# Fitting a nanobody to an acidic, partly hydrophobic helical face

The site on the target, a group-specific protein from the Terrabacteria group (possibly a single domain of it), posed a mixed chemical problem. Leucines and aromatic rings lay among carboxylates and a few lysines, mostly on helices, so a binder had to cover nonpolar surface without stranding charges away from water.

Target sequence: MWKQSAAFIVKIKKGAIAMSKSKVMEIESIVENMISFQSMANEYDDTMKTHIDFFSKLAYQFSEYAMKSKSKEDYLCLVKDFVIELNKLNEKADFTLIETDEREQIYLFIENVSKKLGYIFDYDITEEEREW

Starting nanobody: QVQLVESGGGLVQPGGSLRLSCVASGFIPNPRRGNWFRQAPGKEREFVAGVNWIFGTTYYADSVKGRFTVSRDDAKNTVYLQMNSLKPEDTGVYYCKRELSSSSDDLWGQGTQVTVSS

Predicted starting complex, target first:
Amino acid sequence: MWKQSAAFIVKIKKGAIAMSKSKVMEIESIVENMISFQSMANEYDDTMKTHIDFFSKLAYQFSEYAMKSKSKEDYLCLVKDFVIELNKLNEKADFTLIETDEREQIYLFIENVSKKLGYIFDYDITEEEREW
Amino acid sequence: QVQLVESGGGLVQPGGSLRLSCVASGFIPNPRRGNWFRQAPGKEREFVAGVNWIFGTTYYADSVKGRFTVSRDDAKNTVYLQMNSLKPEDTGVYYCKRELSSSSDDLWGQGTQVTVSS
């Protein structure tokens, strides 16, 4: 059963709001979608809340330090480290926090940060290290 | 050029504690990790502990897990090693290493001596 891409869903929900700002995927939107998904699956307990809160923390740290990047290469190393931290978080969550929809949302989030920095890539910069 | 300066080493009795500091002399753009290594006389340098600078994740050699705590203070550009329950086998020169995200070579300090002896 294929879920429609989270990027598509987010674009529909926020299309009119973000036209001038492009299709920005916000950390808060990803967190809201995670909570909604886990709640509908009856999986949103204190442990899962802790995992989602930690995701949010990692994503905000990524955004903050990305703005300090001095080069495309420095930024790519930050992306790789962020992806590695998400691998660890997802493993701790028994691989139930980050699945197809969350992967797509996180990819768009990283892409939006890349665009804010003026970095354009013609490949998936998360693929080498990603386990989710 | 950025340099790393370790401090806090010394002579301590078994069971004692020391706190090492490693201060960078300048700005380090997009750091990856702050690490501690050690070298006993006649032995190879070995990893002790490390912290991911951005995300704060910590890593420890099995021999120090539960006794040592690595941390960093971004505002002071400093990495710390809190060493508790010290043993004679912890004796050695402790080196700070800062891993960089750019193509630059990693940075090493000159080391600080830790001696655990009764």

Numbering runs sequentially along each chain and follows no antibody scheme. The structures and binding outcomes here were all predicted by computer, and none was measured.

In the starting nanobody, CDR2 placed F55 against target L58, Q61, F62, L78, D81, F82 and E85, and I54 against target Y65 and L78. Binder T57 and Y59 hydrogen-bonded to target E85 and K88, respectively. In CDR1, R32 formed a salt bridge with target D81, while F27 and N30 rested on target K70 and D74. In CDR3, S101 lay on target C77 and the S103 backbone bonded to target E73.

Every substitution was made in the binder, and each mutant was built from and compared with the baseline, the best design up to that point.

## N52R/S101A/S102R

The N52R/S101A/S102R mutant showed reduced predicted binding. Binder N52 and S102 had only grazed target D81 and E73, while S101 had packed on target C77. Arginines might have paired with those acids, but no reliable pose emerged, leaving the loss unexplained. The starting design remained the baseline.

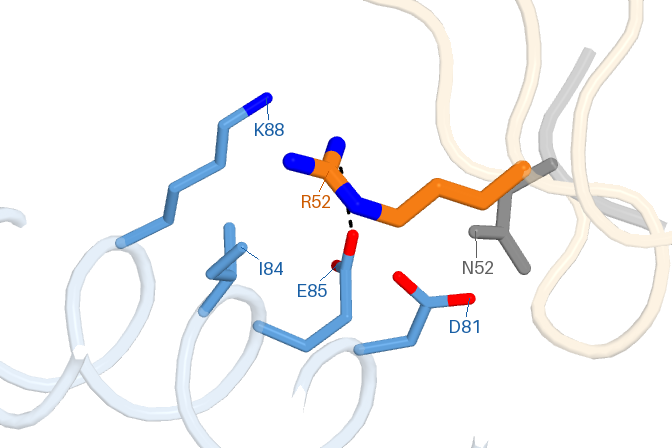
N52R near target D81, I84, E85 and K88, with the old side chain gray, the new one orange and target residues blue. These views use one predicted model apiece and draw its polar contacts as dashes; a bond that most other predictions lack is treated as absent in the text.

## T57S

It would seem from the model that T57S raised affinity. Serine kept threonine's hydrogen bond to target E85 while giving up its packing there, and the binder's I54 backbone gained a bond to target Q61. Removing the methyl group may have let CDR2 settle more comfortably. T57S was carried forward.

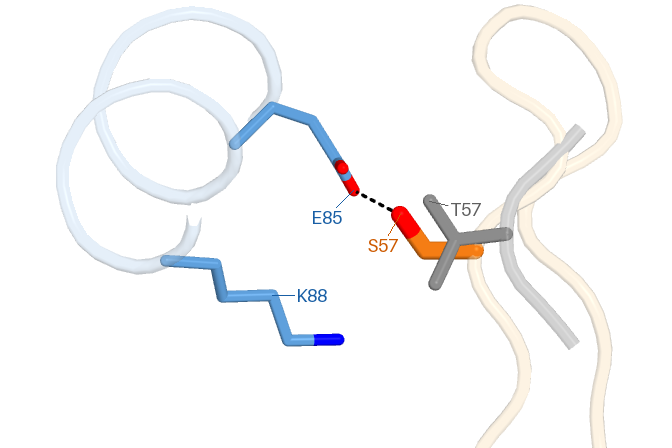
T57S beside target E85 and K88.

## F55N

F55N sent predicted affinity sharply down. The phenyl ring had lain among target L58, F62, L78, F82 and their polar neighbors, and with asparagine the binder found no dependable placement. A small amide probably could not cover this hydrophobic patch. The baseline kept F55.

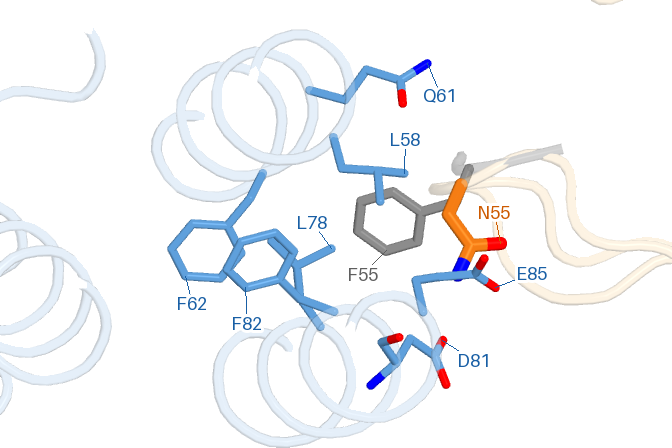
F55N laid onto the earlier pose, among target L58, F62, L78 and F82.

## N52L/Y59L/S101G

According to the prediction, N52L/Y59L/S101G made the binder far better at holding the target. Binder L52 replaced asparagine's hydrogen bond to target D81 with packing on D81, I84 and E85. Binder L59 only brushed target I84 and K88, where tyrosine had bonded to E85 and packed on K88. Binder G101 traded serine's contacts with target D74 for a backbone-to-backbone bond to the same residue.

Elsewhere in the binder, R32 left target C77 and formed a salt bridge with target D74, the S57 backbone bonded to target E85, and R33 came close to the like charge of target K80. Better nonpolar coverage and a closer backbone approach plausibly helped, though no single substitution could be credited. All three entered the baseline.

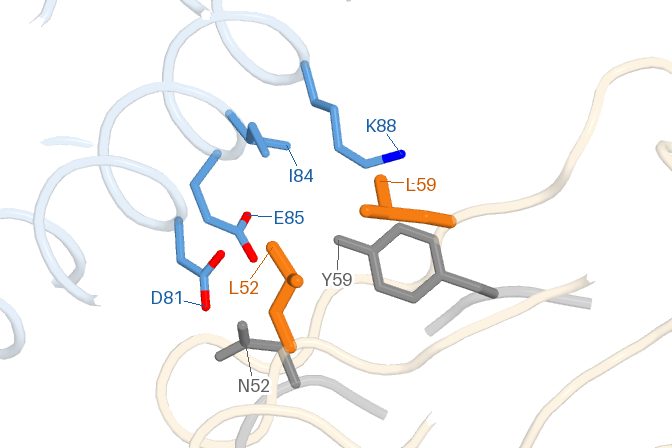
N52L and Y59L with target D81, I84, E85 and K88.

## P29W/R33D/L59Y

For P29W/R33D/L59Y, the predicted direction of binding was steeply downward. Binder P29 had made no steady contact and L59 very little, but R33 had formed a salt bridge with target D81. Aspartate would have put acid against acid, a likely penalty despite removing the repulsion from target K80. The mutant yielded no trustworthy complex to test that idea and was dropped.

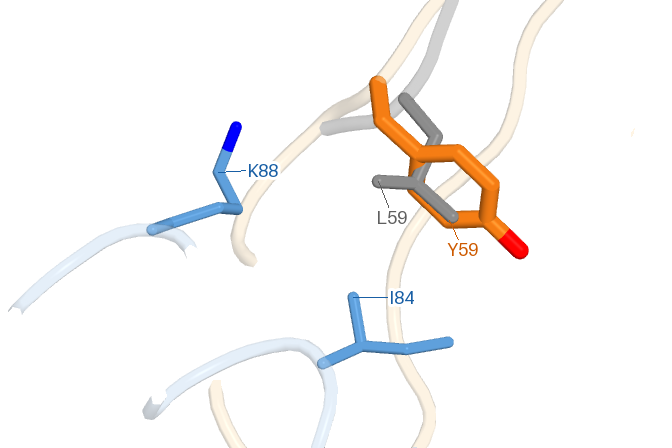
L59Y laid onto the earlier pose, near target I84 and K88.

## I54Q/G56T/S102T

The I54Q/G56T/S102T mutant showed greatly reduced binding in the model. Binder Q54 packed on target Y65 and L78, but the backbone bond at this position moved from target Q61 to Y65. Binder T56 lost glycine's faint contact with target E85, and T102 lost serine's hydrogen bond to target E73, although binder S103 gained one. Binder L52 also came away from target I84 and E85, suggesting that CDR2 had been unseated. The baseline stood.

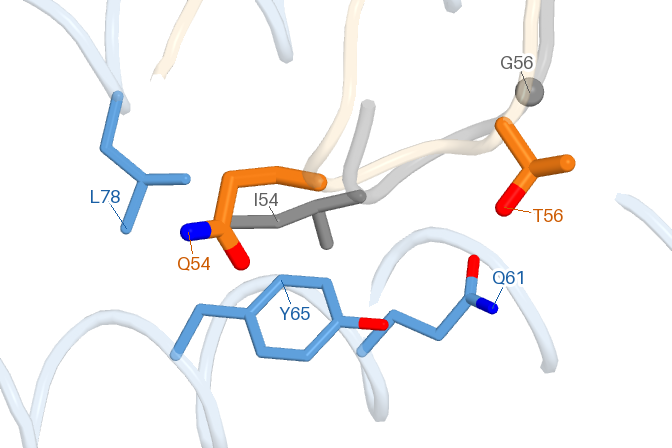
I54Q and G56T with target Q61, Y65 and L78.

## I54V/S57I/G101S

I54V/S57I/G101S appeared to leave predicted affinity much lower. The binder adopted a different pose, in which I57 lay on target F54, K57, L58 and Q61, away from serine's former partners E85 and K88. Binder V54 lacked the backbone bond to target Q61 and merely skimmed the surface, and S101 lost glycine's hold on target D74. The new packing apparently did not repay these losses, and the mutant was set aside.

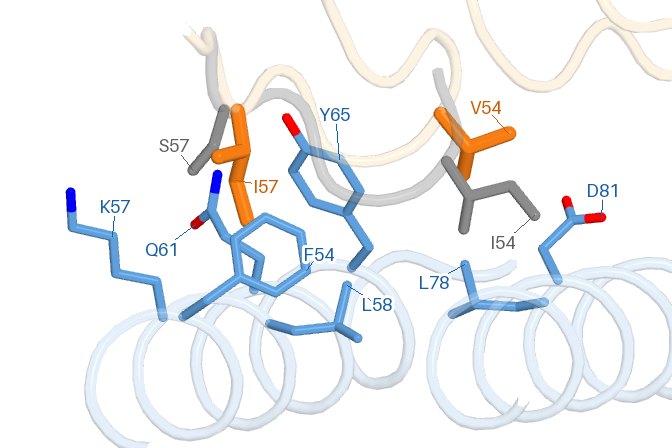
S57I and I54V with the old binder laid onto the new pose, near target F54, K57, L58, Q61 and Y65.

## S57I

S57I alone registered a large drop in predicted affinity, with no credible pose. Serine had bonded to target E85 through both side chain and backbone, and had packed on target K88. Isoleucine lacks the hydroxyl and adds branched bulk, so this position seemed to need something small and polar. S57 stayed.

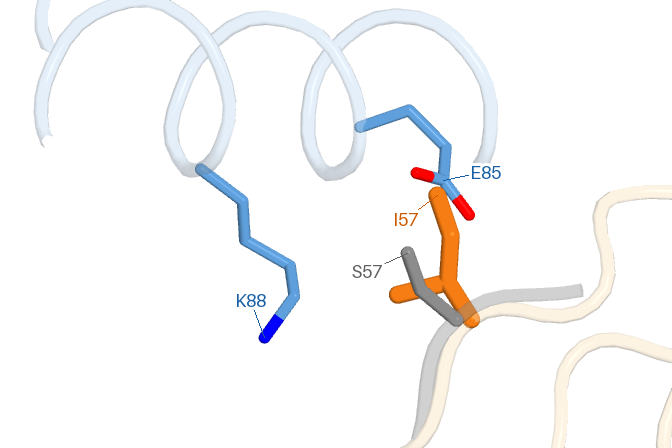
S57I laid onto the earlier pose, beside target E85 and K88.

## R32H

By the model's account, R32H made the binder better at holding the target. Arginine's salt bridge with target D74 gave way to hydrogen bonds with both the side chain and backbone of D74. Histidine also packed on target C77 and L78, and binder I54 regained contact with that leucine. A compact polar ring probably suited this boundary between acidic and nonpolar surface better than a long, flexible cation. R32H joined the baseline.

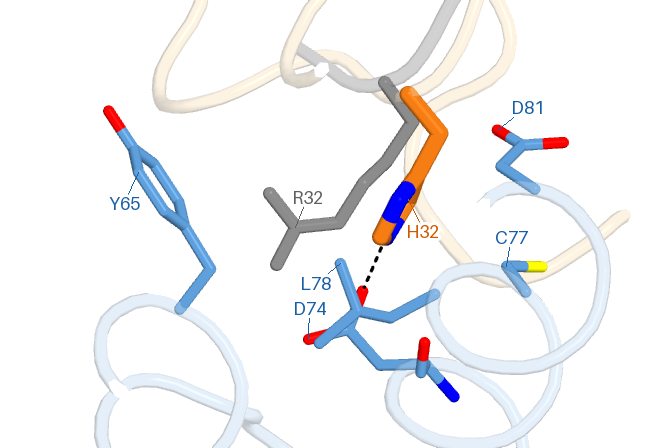
R32H among target Y65, D74, C77, L78 and D81.

## L52Y/S57T/G101S

With L52Y/S57T/G101S, predicted binding moved strongly downward, and no convincing complex formed. Tyrosine may have been too large for leucine's place against target D81, I84 and E85. The other substitutions restored starting residues where the binder now had backbone bonds to target E85 and D74. Their separate effects were unresolved, and none was kept.

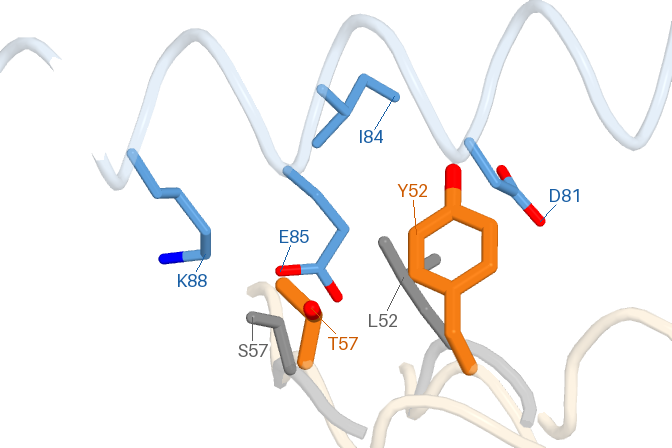
L52Y and S57T laid onto the earlier pose, near target D81, I84, E85 and K88.

## I54V/F55Y/S102F

The I54V/F55Y/S102F mutant showed much weaker predicted binding. Valine shortened a side chain that had packed on target Y65 and L78, tyrosine brought a hydroxyl to the hydrophobic patch, and phenylalanine removed the hydroxyl that had bonded to target E73. Any of these could have hurt, and without a reliable pose they could not be distinguished. The baseline was unchanged.

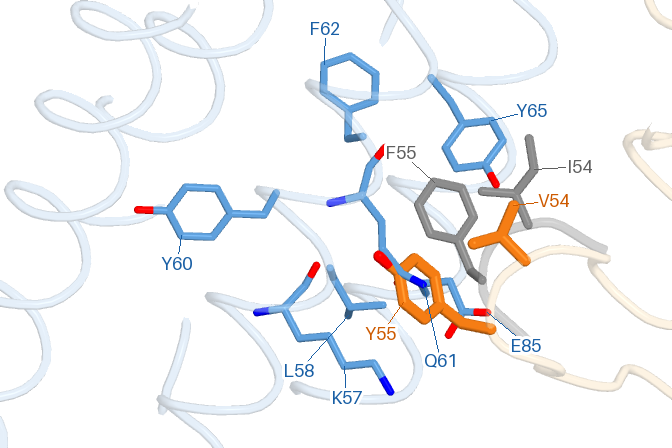
F55Y and I54V laid onto the earlier pose, near target L58, Q61, F62, Y65 and E85.

## R33D/L52S/L100W

The calculation suggested that R33D/L52S/L100W left affinity far lower, and it could not place the binder with confidence. Binder L100 had scarcely touched target K70 and D74. The likelier costs were the charge reversal opposite target D81 and the loss of leucine's packing on target D81, I84 and E85. The mutant was not retained.

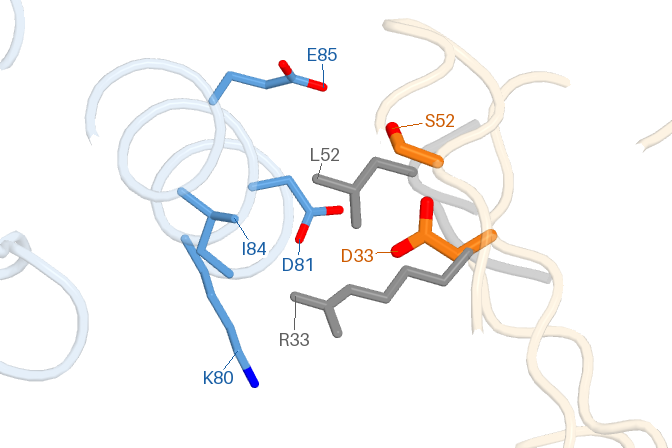
R33D and L52S laid onto the earlier pose, near target K80, D81, I84 and E85.

## F55W

F55W brought predicted affinity down. Tryptophan covered the same target residues as phenylalanine and added a hydrogen bond to target Q61. However, binder I54 lost its backbone bond to target Q61 and its packing on target L78, and binder S57 lost its backbone bond to target E85. The larger ring seemed to fit at its neighbors' expense, so F55 remained.

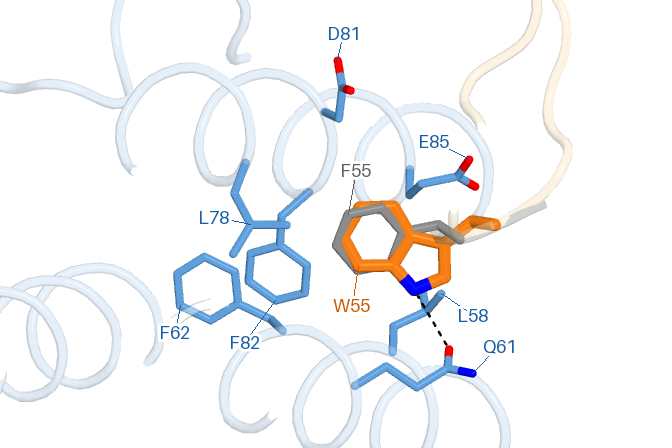
F55W among target L58, Q61, F62, L78, F82 and E85.

## L52N/F55K/S57H

According to the model, L52N/F55K/S57H made the binder much worse at holding the target. The mutant gave up leucine's packing on target I84, offered a charged amine to the patch around target F62 and F82, and enlarged the serine beside target E85. No dependable pose resulted. Burying lysine was a plausible cause, though not an isolated one, and the baseline held.

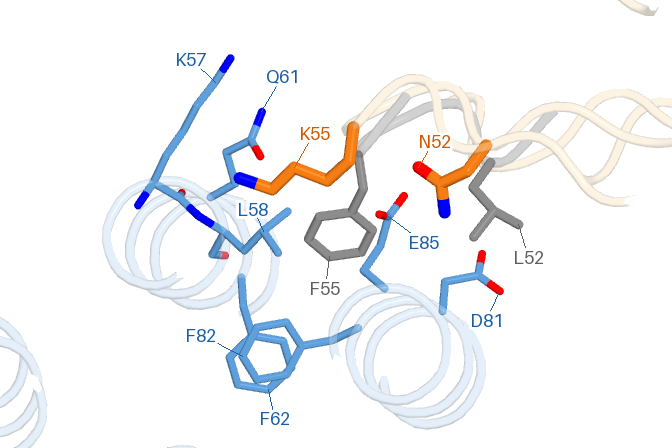
F55K and L52N laid onto the earlier pose, near target L58, F62, D81, F82 and E85.

## H32G/I54Y/T58H

For H32G/I54Y/T58H, the computed trend in binding was sharply downward. The pose shifted, and binder G32 retained only a faint touch on target C77. Binder Y54 reached histidine's former partners, target D74 and C77, but lost the backbone bond to target Q61. Binder H58 lacked threonine's backbone bond to target K88, and binder S57 lost its own to target E85. New contacts, including a salt bridge from binder R33 to target E129, apparently did not compensate. The mutant was discarded.

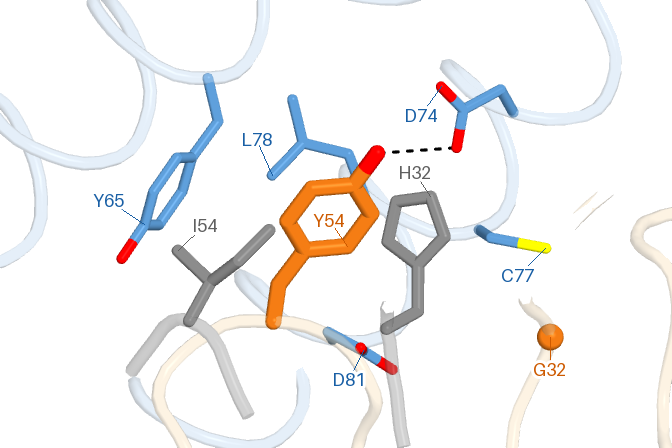
I54Y and H32G with target Y65, D74, C77, L78 and D81.

## L52S

The L52S mutant showed a large predicted loss of binding and had no reliable pose. Serine was probably too short to cover target I84 and the aliphatic parts of D81 and E85 as leucine had. This substitution was therefore damaging even without the R33D and L100W that had accompanied it earlier. L52 was kept.

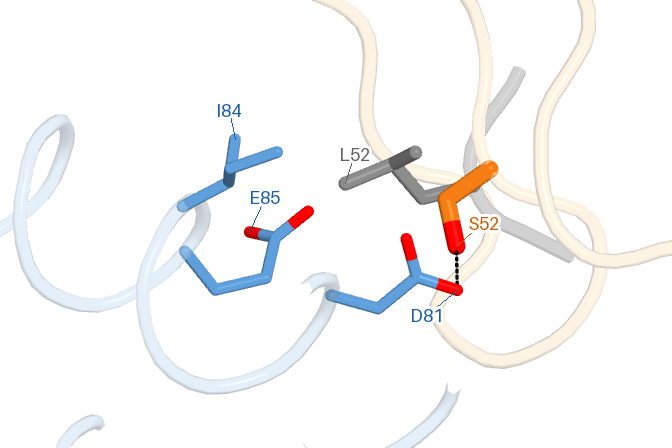
L52S beside target D81, I84 and E85.

## I54P/F55M/L100F

I54P/F55M/L100F seemed, in the model, to leave affinity much lower. In a shifted pose, binder M55 missed target F62 and L78, and binder F100 made no steady contact. Binder P54, which has no backbone NH, lost the bond to target Q61 and moved onto target F54, L58 and E85. Binder H32 also lost its grip on target D74 and C77, suggesting that the disturbance had spread to CDR1. Nothing was carried forward.

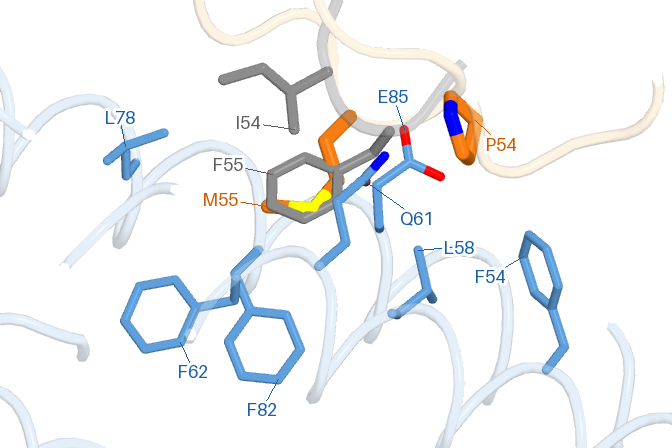
F55M and I54P with target F54, L58, F62, L78, F82 and E85.

## H32D/G56N/S102N

H32D/G56N/S102N produced a steep fall in predicted affinity and no credible complex. Aspartate would have faced target D74 with a like charge while giving up histidine's packing on target C77 and L78. The asparagines replaced a glycine that grazed target E85 and a serine bonded to target E73. Repulsion was a reasonable but unproven explanation, and the baseline stayed.

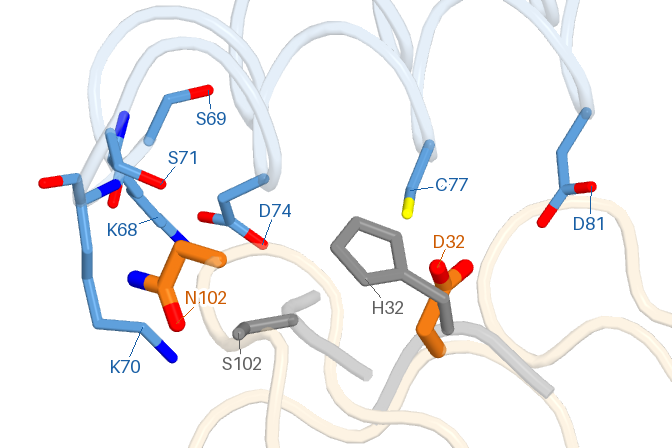
H32D and S102N laid onto the earlier pose, near target K70, S71, D74, C77 and D81.

## The resulting design

The best design carried R32H/N52L/T57S/Y59L/S101G. It was predicted to bind far better than the starting nanobody, with a confidently modelled interface.

Final sequence: QVQLVESGGGLVQPGGSLRLSCVASGFIPNPHRGNWFRQAPGKEREFVAGVLWIFGSTLYADSVKGRFTVSRDDAKNTVYLQMNSLKPEDTGVYYCKRELGSSSDDLWGQGTQVTVSS

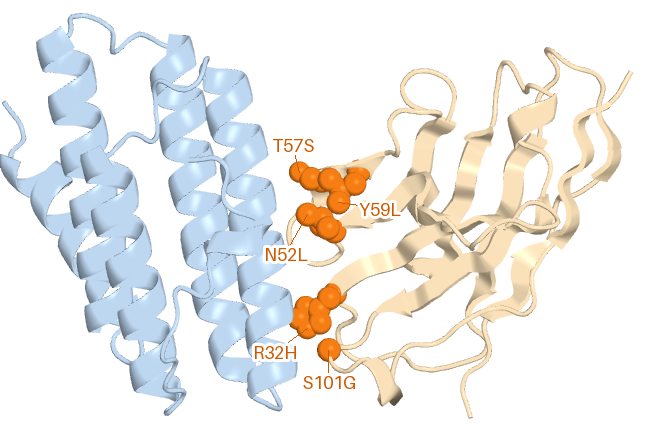
The final complex, with the target pale blue, the binder pale orange and side chains that differ from the start as orange spheres.

## What the predictions favored at this site

The predictions favored phenylalanine at binder position 55, against target L58, F62, L78 and F82. Single substitutions also supported leucine at binder 52 over target I84, a small hydroxyl side chain at binder 57 beside target E85, and histidine at binder 32, bonding to target D74 while covering C77 and L78.

Evidence elsewhere came only from combined substitutions. It pointed toward keeping binder I54 on target Y65 and L78, R33 paired with target D81, G101 against the backbone of target D74, and S102 bonded to target E73. Binder L59 made little contact, and its own contribution remained unknown.

The results argued against polar or oversized residues at binder 55, a very short side chain at 52, bulk at 57 and, less directly, acids at 32 or 33. Above all, the predictions favored snug side chains that preserved the binder's backbone hydrogen bonds to target Q61, D74 and E85, since mutants that gained contacts elsewhere while losing such bonds fared worse.